User: The target is a YCII-related domain-containing protein from Pseudomonadota, possibly just one domain of it. The site spans a helix, neighbouring strands and their loops. How does this 69-residue minibinder sit there?

Target: MSNTPEHAVIVHFNYGSTDLQRLFALEDELEQAISIADAGEFDGNEVATDGSDGYLYMYGPDADKLFAAVEPVLQSSSFMAGATVTKRYGPPEDGIRKSVVKIAP

Starting binder: QKYPFTPEEAREFAERLAQFLRLAAPILKHRGYSPEEQVEILEELARAALEPPDPNDSLRYVRIPRKKQ

Predicted starting complex, target first:
């Protein structure tokens, strides 16, 4: 059917709540931004059961294009302040090139 | 196969499993899974939580498999 994207944008964020409604709203915005830019797909999350932190997983053919599509959405969210974004420039193999960016407070 | 649960460990595991399932349910609803898919996924998550190597560590994060296309 379609090719599997090889690049990733992975966000590690602090959250501080077990009420996921703010996270869901952000994820819906991310999915929309990625779709509008035709930059890949929003894959999902991993959330701590105690509400401390989580991960967002996004994939596409070009991690820089994908991050450019999602960066404004991440910056607009108060709970993404200080989050660590990893751009992975290829499949998840040892030695694959990555770039790490913090979302400014 | 550690036989295992002292009463304190059983209580801790039950509390963590309840908290895990409390988070899994809204995630499933937000993703739009059908009721049948939700039951399948919750059963799989509960079964996996009882497997080694560390049942409490397996409950530390909720990650739900991506829906098939």

Advisor: All structures and binding effects here are computed rather than measured. The binder's first helix lies against target T18, L20, F24, D28 and T49. Binder residues 59 to 66 run along the target stretch from F42 to T49, making backbone hydrogen bonds in acidic surroundings. Each design is compared with the reference, the best binder so far.

User: Take R to E at position 16 and R to L at position 31, both in the first helix. R16 has no steady contact, and R31 grazes target G44 and N45. Do these mutations make it a weaker binder?

Advisor: Yes, far weaker in the prediction, so the start remains the reference. No reliable pose emerges. Removing two positive charges and adding a negative one may suit this acidic site poorly, but neither mutation can be singled out.

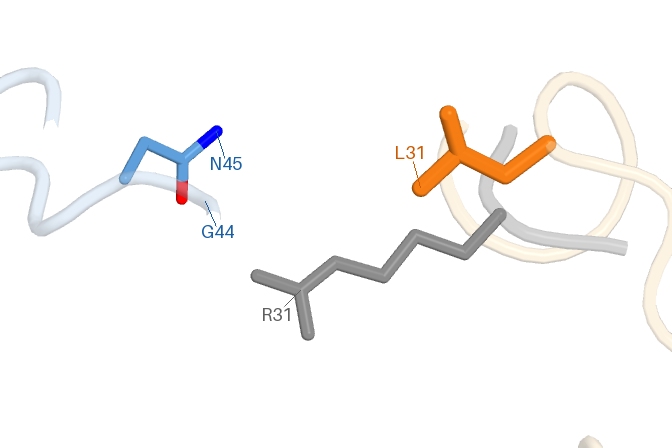
R to L at position 31, overlaid on the earlier pose near target G44 and N45, with the old side chain gray, the new one orange and target residues blue. Each close-up shows one of several predicted models, with close polar atoms joined by dashes; the text goes by what most predictions agree on, which may be fewer bonds.

User: A48, in the binder's second helix, has no lasting target contact. Is A to E at position 48 an upgrade?

Advisor: No, it's a predicted downgrade, and it is dropped. The glutamate makes no steady contact either, but the pose shifts. Binder R63 and R66 gain salt bridges, while P26 leaves target F24, and H30 and R60 lose hydrogen bonds to target D28 and T49. Those losses may outweigh the gains.

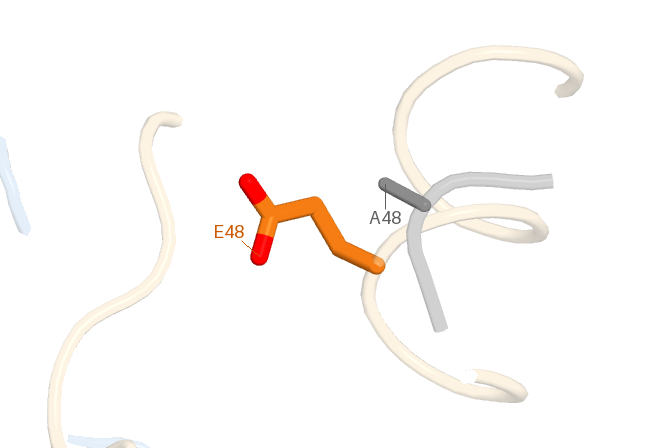
A to E at position 48, with the old binder overlaid on the new pose and no target residue nearby.

User: In the first helix, R16 has no steady partner and F20 rests on target T49. Would R to M at position 16 with F to Y at position 20 change binding?

Advisor: Yes, this design is predicted to bind more strongly and becomes the reference. M16 now lies against target T49, while Y20 only brushes it. Methionine's flexible, nonpolar chain may suit the threonine's methyl group, though the two mutations aren't separated here.

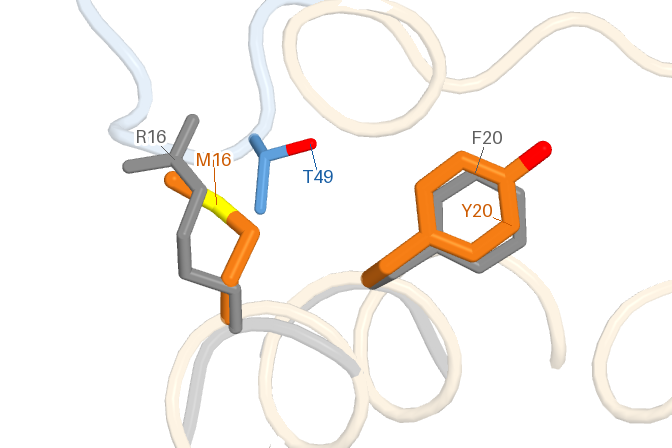
R to M at position 16 and F to Y at position 20, beside target T49.

User: L23, in the same helix, nestles against target T18, L20 and T49. What is your best estimate for L to F at position 23: does it strengthen, weaken or preserve binding?

Advisor: It weakens it greatly, by this estimate, so leucine stays. The ring keeps those partners and also reaches target V47 and A48, yet binder Q19 and L59 lose their contacts with target T49. Despite some gains elsewhere, the extra bulk probably disturbs the fit around that loop.

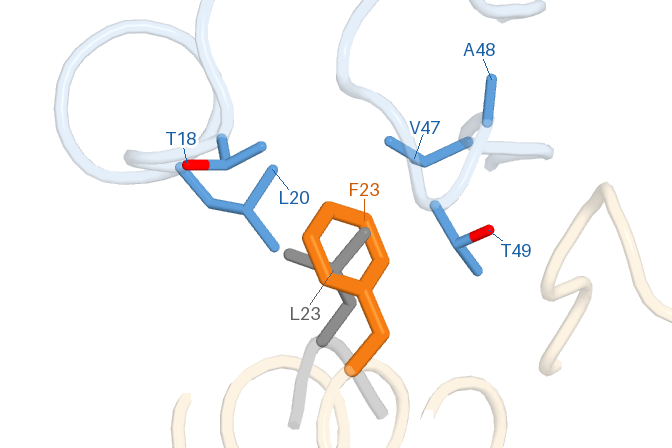
L to F at position 23, among target T18, L20, V47, A48 and T49.

User: Binder H30 touches target F24 and hydrogen-bonds to D28, while the backbone of third-helix L59 bonds to target T49. Does H to Y at position 30 with L to F at position 59 favour binding or disfavour it?

Advisor: The prediction strongly disfavours it, and the reference stands. The binder has no dependable placement. Tyrosine may be too long to reproduce histidine's bond to target D28, but the mutation at 59 could also be responsible.

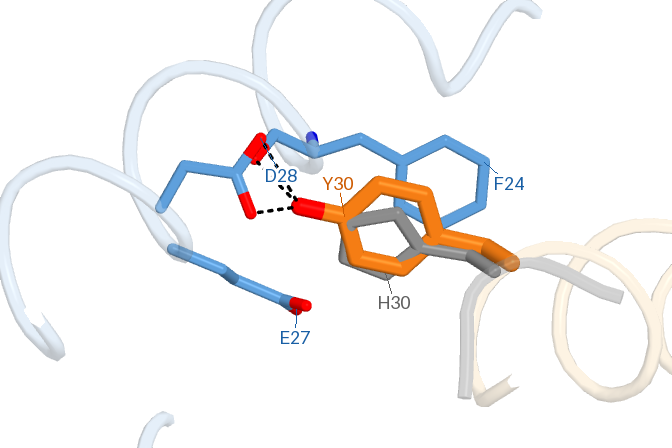
H to Y at position 30, near target F24, E27 and D28.

User: First-helix Q19 leans on target T49, and L23 on target T18, L20 and T49. Does Q to I at position 19 with L to Q at position 23 make a weaker binder?

Advisor: Yes, much weaker as modelled, and neither is kept. There is no trustworthy pose to inspect. A polar amide plausibly fits badly where leucine meets target L20, although isoleucine's share is unknown.

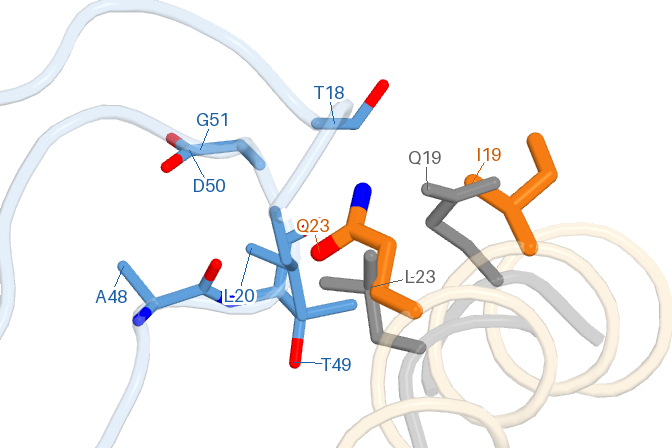
Q to I at position 19 and L to Q at position 23, overlaid on the earlier pose near target T18, L20 and T49.

User: Binder Y20 skims target T49. Loop residue Y61 lies across target E46, V47, A48, D53 and Y55, hydrogen-bonding to D53. Is Y to E at position 20 with Y to D at position 61 an upgrade?

Advisor: No, it's a large predicted downgrade, and both are discarded. No convincing pose forms. Aspartate at 61 would remove a broad aromatic contact and put negative charge near target E46 and D53. That is a likely cause, though glutamate at 20 may contribute.

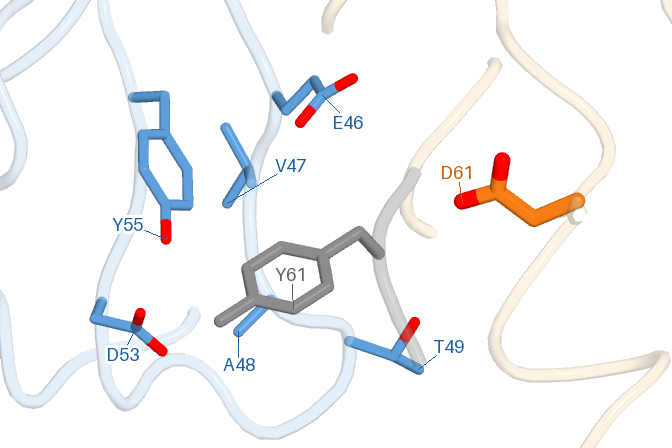
Y to D at position 61, overlaid on the earlier pose near target E46, V47, A48, D53 and Y55.

User: Y20 still skims target T49, and second-helix P35 has no steady contact. Would Y to F at position 20 with P to A at position 35 bind any differently?

Advisor: Yes, more weakly by the computation, so the reference is unchanged. F20 skims target T49 just as tyrosine does, and A35 finds no partner. The contacts don't explain the decline.

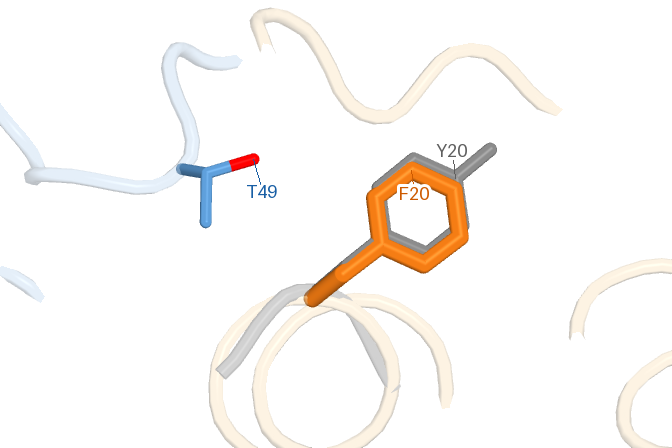
Y to F at position 20, next to target T49.

User: P26, within the binder's first helix, sits against target F24. Do you estimate that P to A at position 26 strengthens, weakens or preserves binding?

Advisor: It strengthens it, by this estimate, giving a new reference. A26 still meets target F24, while binder Q19 now touches target T18 and binder R22 hydrogen-bonds to that threonine's side chain and backbone. Proline interrupts helical hydrogen bonding, so alanine may allow a more regular helix that positions these neighbours better.

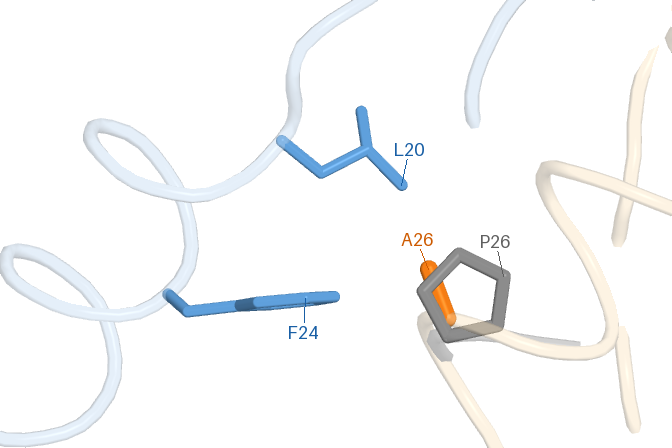
P to A at position 26, beside target L20 and F24.

User: Binder Y20 lightly touches target T49, and first-helix K29 has no stable contact. Does Y to F at position 20 with K to V at position 29 favour binding or disfavour it?

Advisor: Neither, it seems: predicted binding is about the same, and the reference stays. F20 keeps the light touch, V29 has no partner, and binder R63 gains contact with target Y57. The hydroxyl at 20 appears dispensable in this setting.

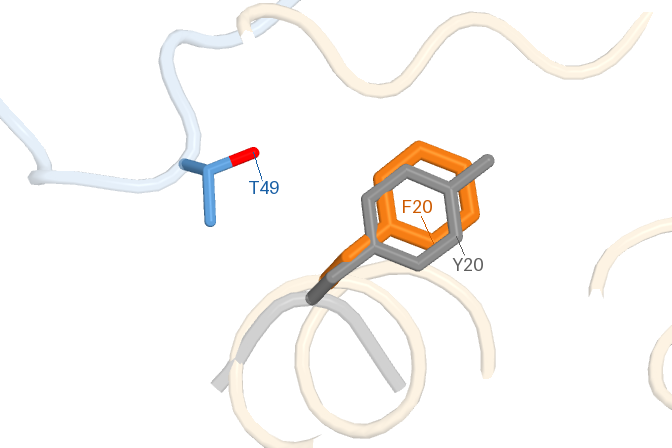
Y to F at position 20, shown with target T49.

User: First-helix I27 contacts target L20 and F24, and loop residue R63 lies against target E46. Does I to V at position 27 with R to E at position 63 weaken the binder?

Advisor: Yes, it is predicted to be weaker, and is set aside. The shorter V27 keeps target F24 but loses L20, E63 sits close to the like-charged target E46, and binder R66 loses a hydrogen bond to target D43's backbone. Charge repulsion is a plausible cause, though it isn't isolated.

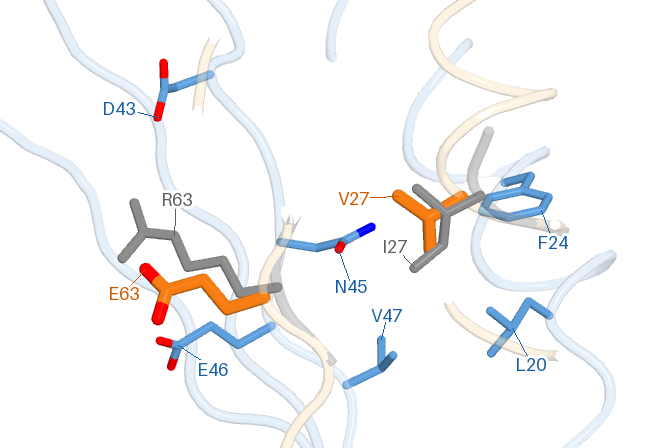
I to V at position 27 and R to E at position 63, with target L20, F24, D43 and E46.

User: I27 again starts against target L20 and F24, while binder R31 now has no steady contact. Is I to N at position 27 with R to Q at position 31 an upgrade?

Advisor: Yes, it's a predicted upgrade, and becomes the reference. N27 gives up target L20, keeps F24 and hydrogen-bonds to N45; Q31 has no steady partner. Binder R63 gains a salt bridge and hydrogen bond with target D43, plus contact with Y57. Binder V62 loses its packing against target V47, and R66 a bond to target D43's backbone. An amide may suit this border between nonpolar and polar surface, but the credit belongs to the pair.

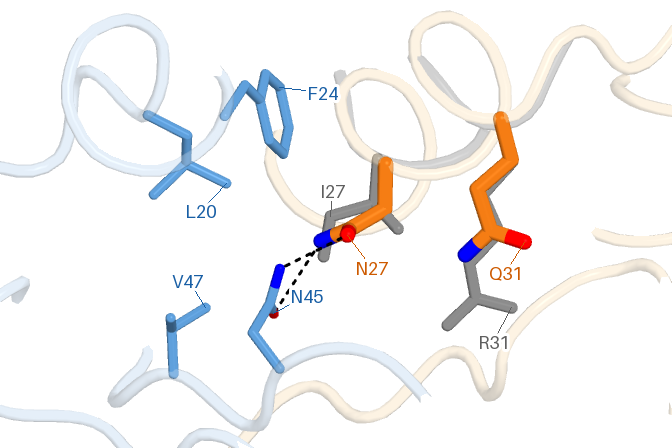
I to N at position 27 and R to Q at position 31, with target L20, F24, N45 and V47.

User: Second-helix V39 makes no lasting target contact. Would V to A at position 39 leave binding any different?

Advisor: No, essentially no different in the prediction, so valine stays. Alanine is also clear of the target, which probably explains it.

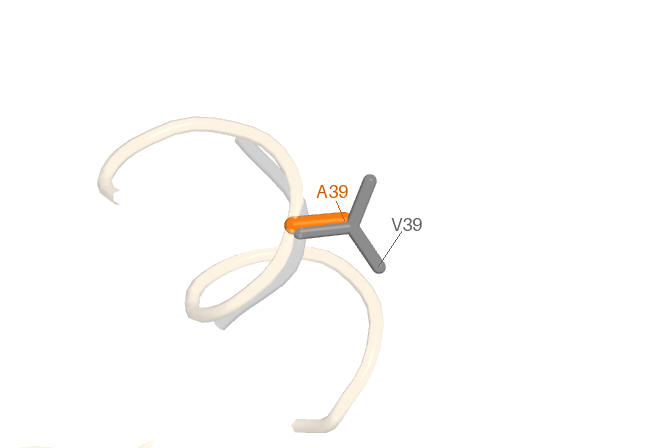
V to A at position 39, with no target residue close enough to draw.

User: E40, next along that helix, also lacks a target partner. By your estimate, does E to R at position 40 strengthen, weaken or preserve binding?

Advisor: It is expected to preserve it, and isn't carried forward. Arginine makes no steady contact, suggesting that positive charge does little when out of reach of the target's acids.

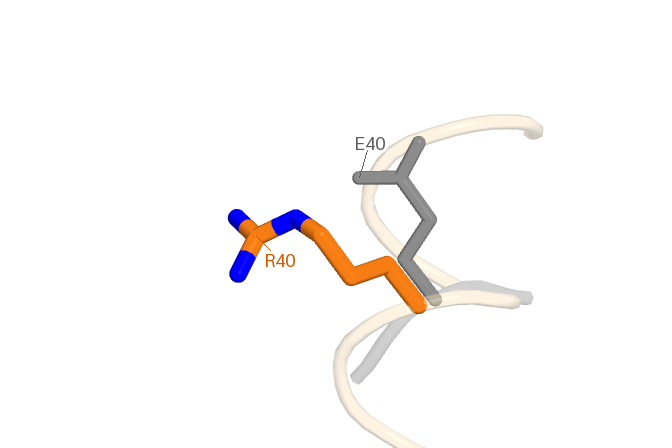
E to R at position 40, with no target residue nearby.

User: Neither Q1, in the binder's opening loop, nor E40 holds on to the target. Does Q to P at position 1 with E to R at position 40 favour binding or disfavour it?

Advisor: Neither, it seems from the prediction, and the reference holds. Both new residues stay off the interface, where they presumably have little influence.

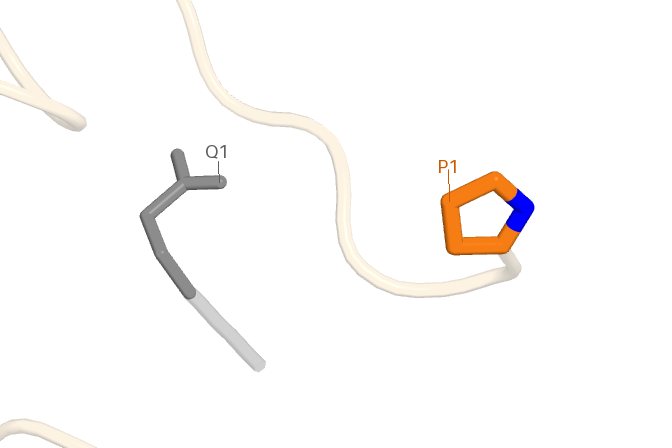
Q to P at position 1, with the old binder overlaid on the new pose and no target residue in range.

User: Binder K2, in that loop, and P35 have no steady target contacts. Does K to P at position 2 with P to E at position 35 make a weaker binder?

Advisor: No, computed binding is about unchanged, and neither is adopted. The replacements don't engage the target either, the likely reason.

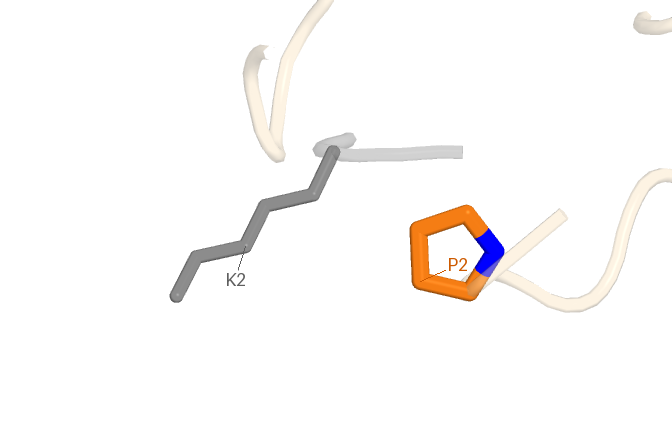
K to P at position 2, with the old binder overlaid on the new pose and no target residue nearby.

User: Is P to E at position 35 alone, replacing that partnerless proline, an upgrade?

Advisor: No, it's a predicted sideways move, so proline stays. E35 has no steady contact and seems too distant to affect the site directly.

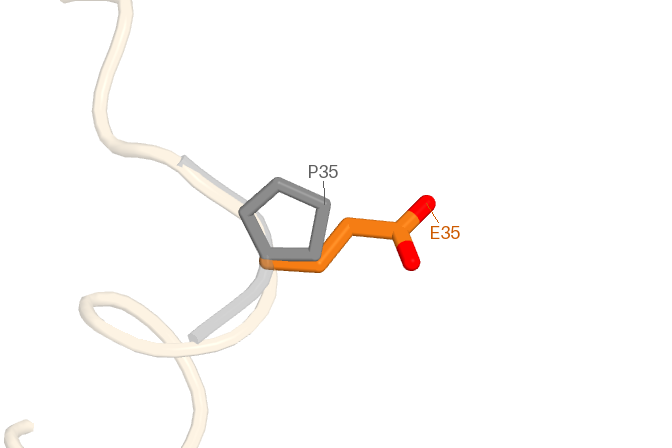
P to E at position 35, with no target residue close enough to show.

User: Which design is best overall?

Advisor: The one carrying R to M at position 16, F to Y at 20, P to A at 26, I to N at 27 and R to Q at 31. It is predicted to bind far better than the start, with a confidently modelled interface.

Final binder: QKYPFTPEEAREFAEMLAQYLRLAAANLKHQGYSPEEQVEILEELARAALEPPDPNDSLRYVRIPRKKQ

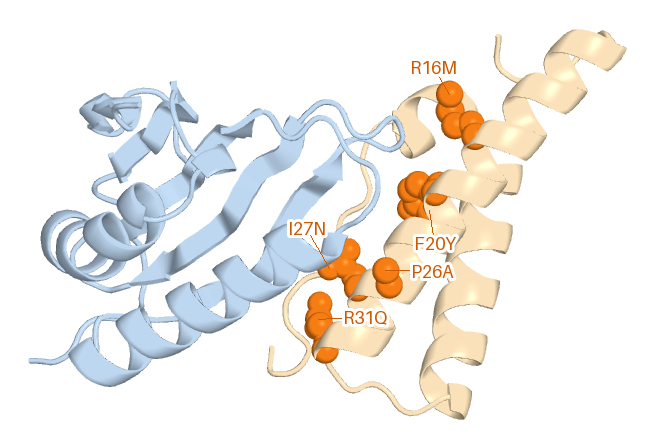
The final complex, with the target pale blue, the binder pale orange and side chains that differ from the start as orange spheres.

User: What does this target want from a binder?

Advisor: The predictions favour a helix covering target T18, L20, F24 and T49. On the binder, that means leucine at 23, alanine rather than proline at 26, Q19 and R22 reaching target T18, and histidine at 30 bonding to target D28. Methionine at 16 and an asparagine at 27 that bonds to target N45 also look useful, though each arrives with a second mutation.

They also favour binder residues 59, 60 and 62 making backbone hydrogen bonds to target T49 and V47, with tyrosine at 61 spread over the strands. In the best design, arginine at 63 pairs with target D43, and arginine at 66 with target E27 and E31.

The predictions argue against an aromatic ring at binder position 23 and glutamate at 48. Less certainly, since the evidence comes from paired mutations, they discourage a polar residue at 23, tyrosine at 30, and acids at 16, 61 or 63. The mutations tried at 1, 2, 29, 39 and 40, away from the interface, offer little.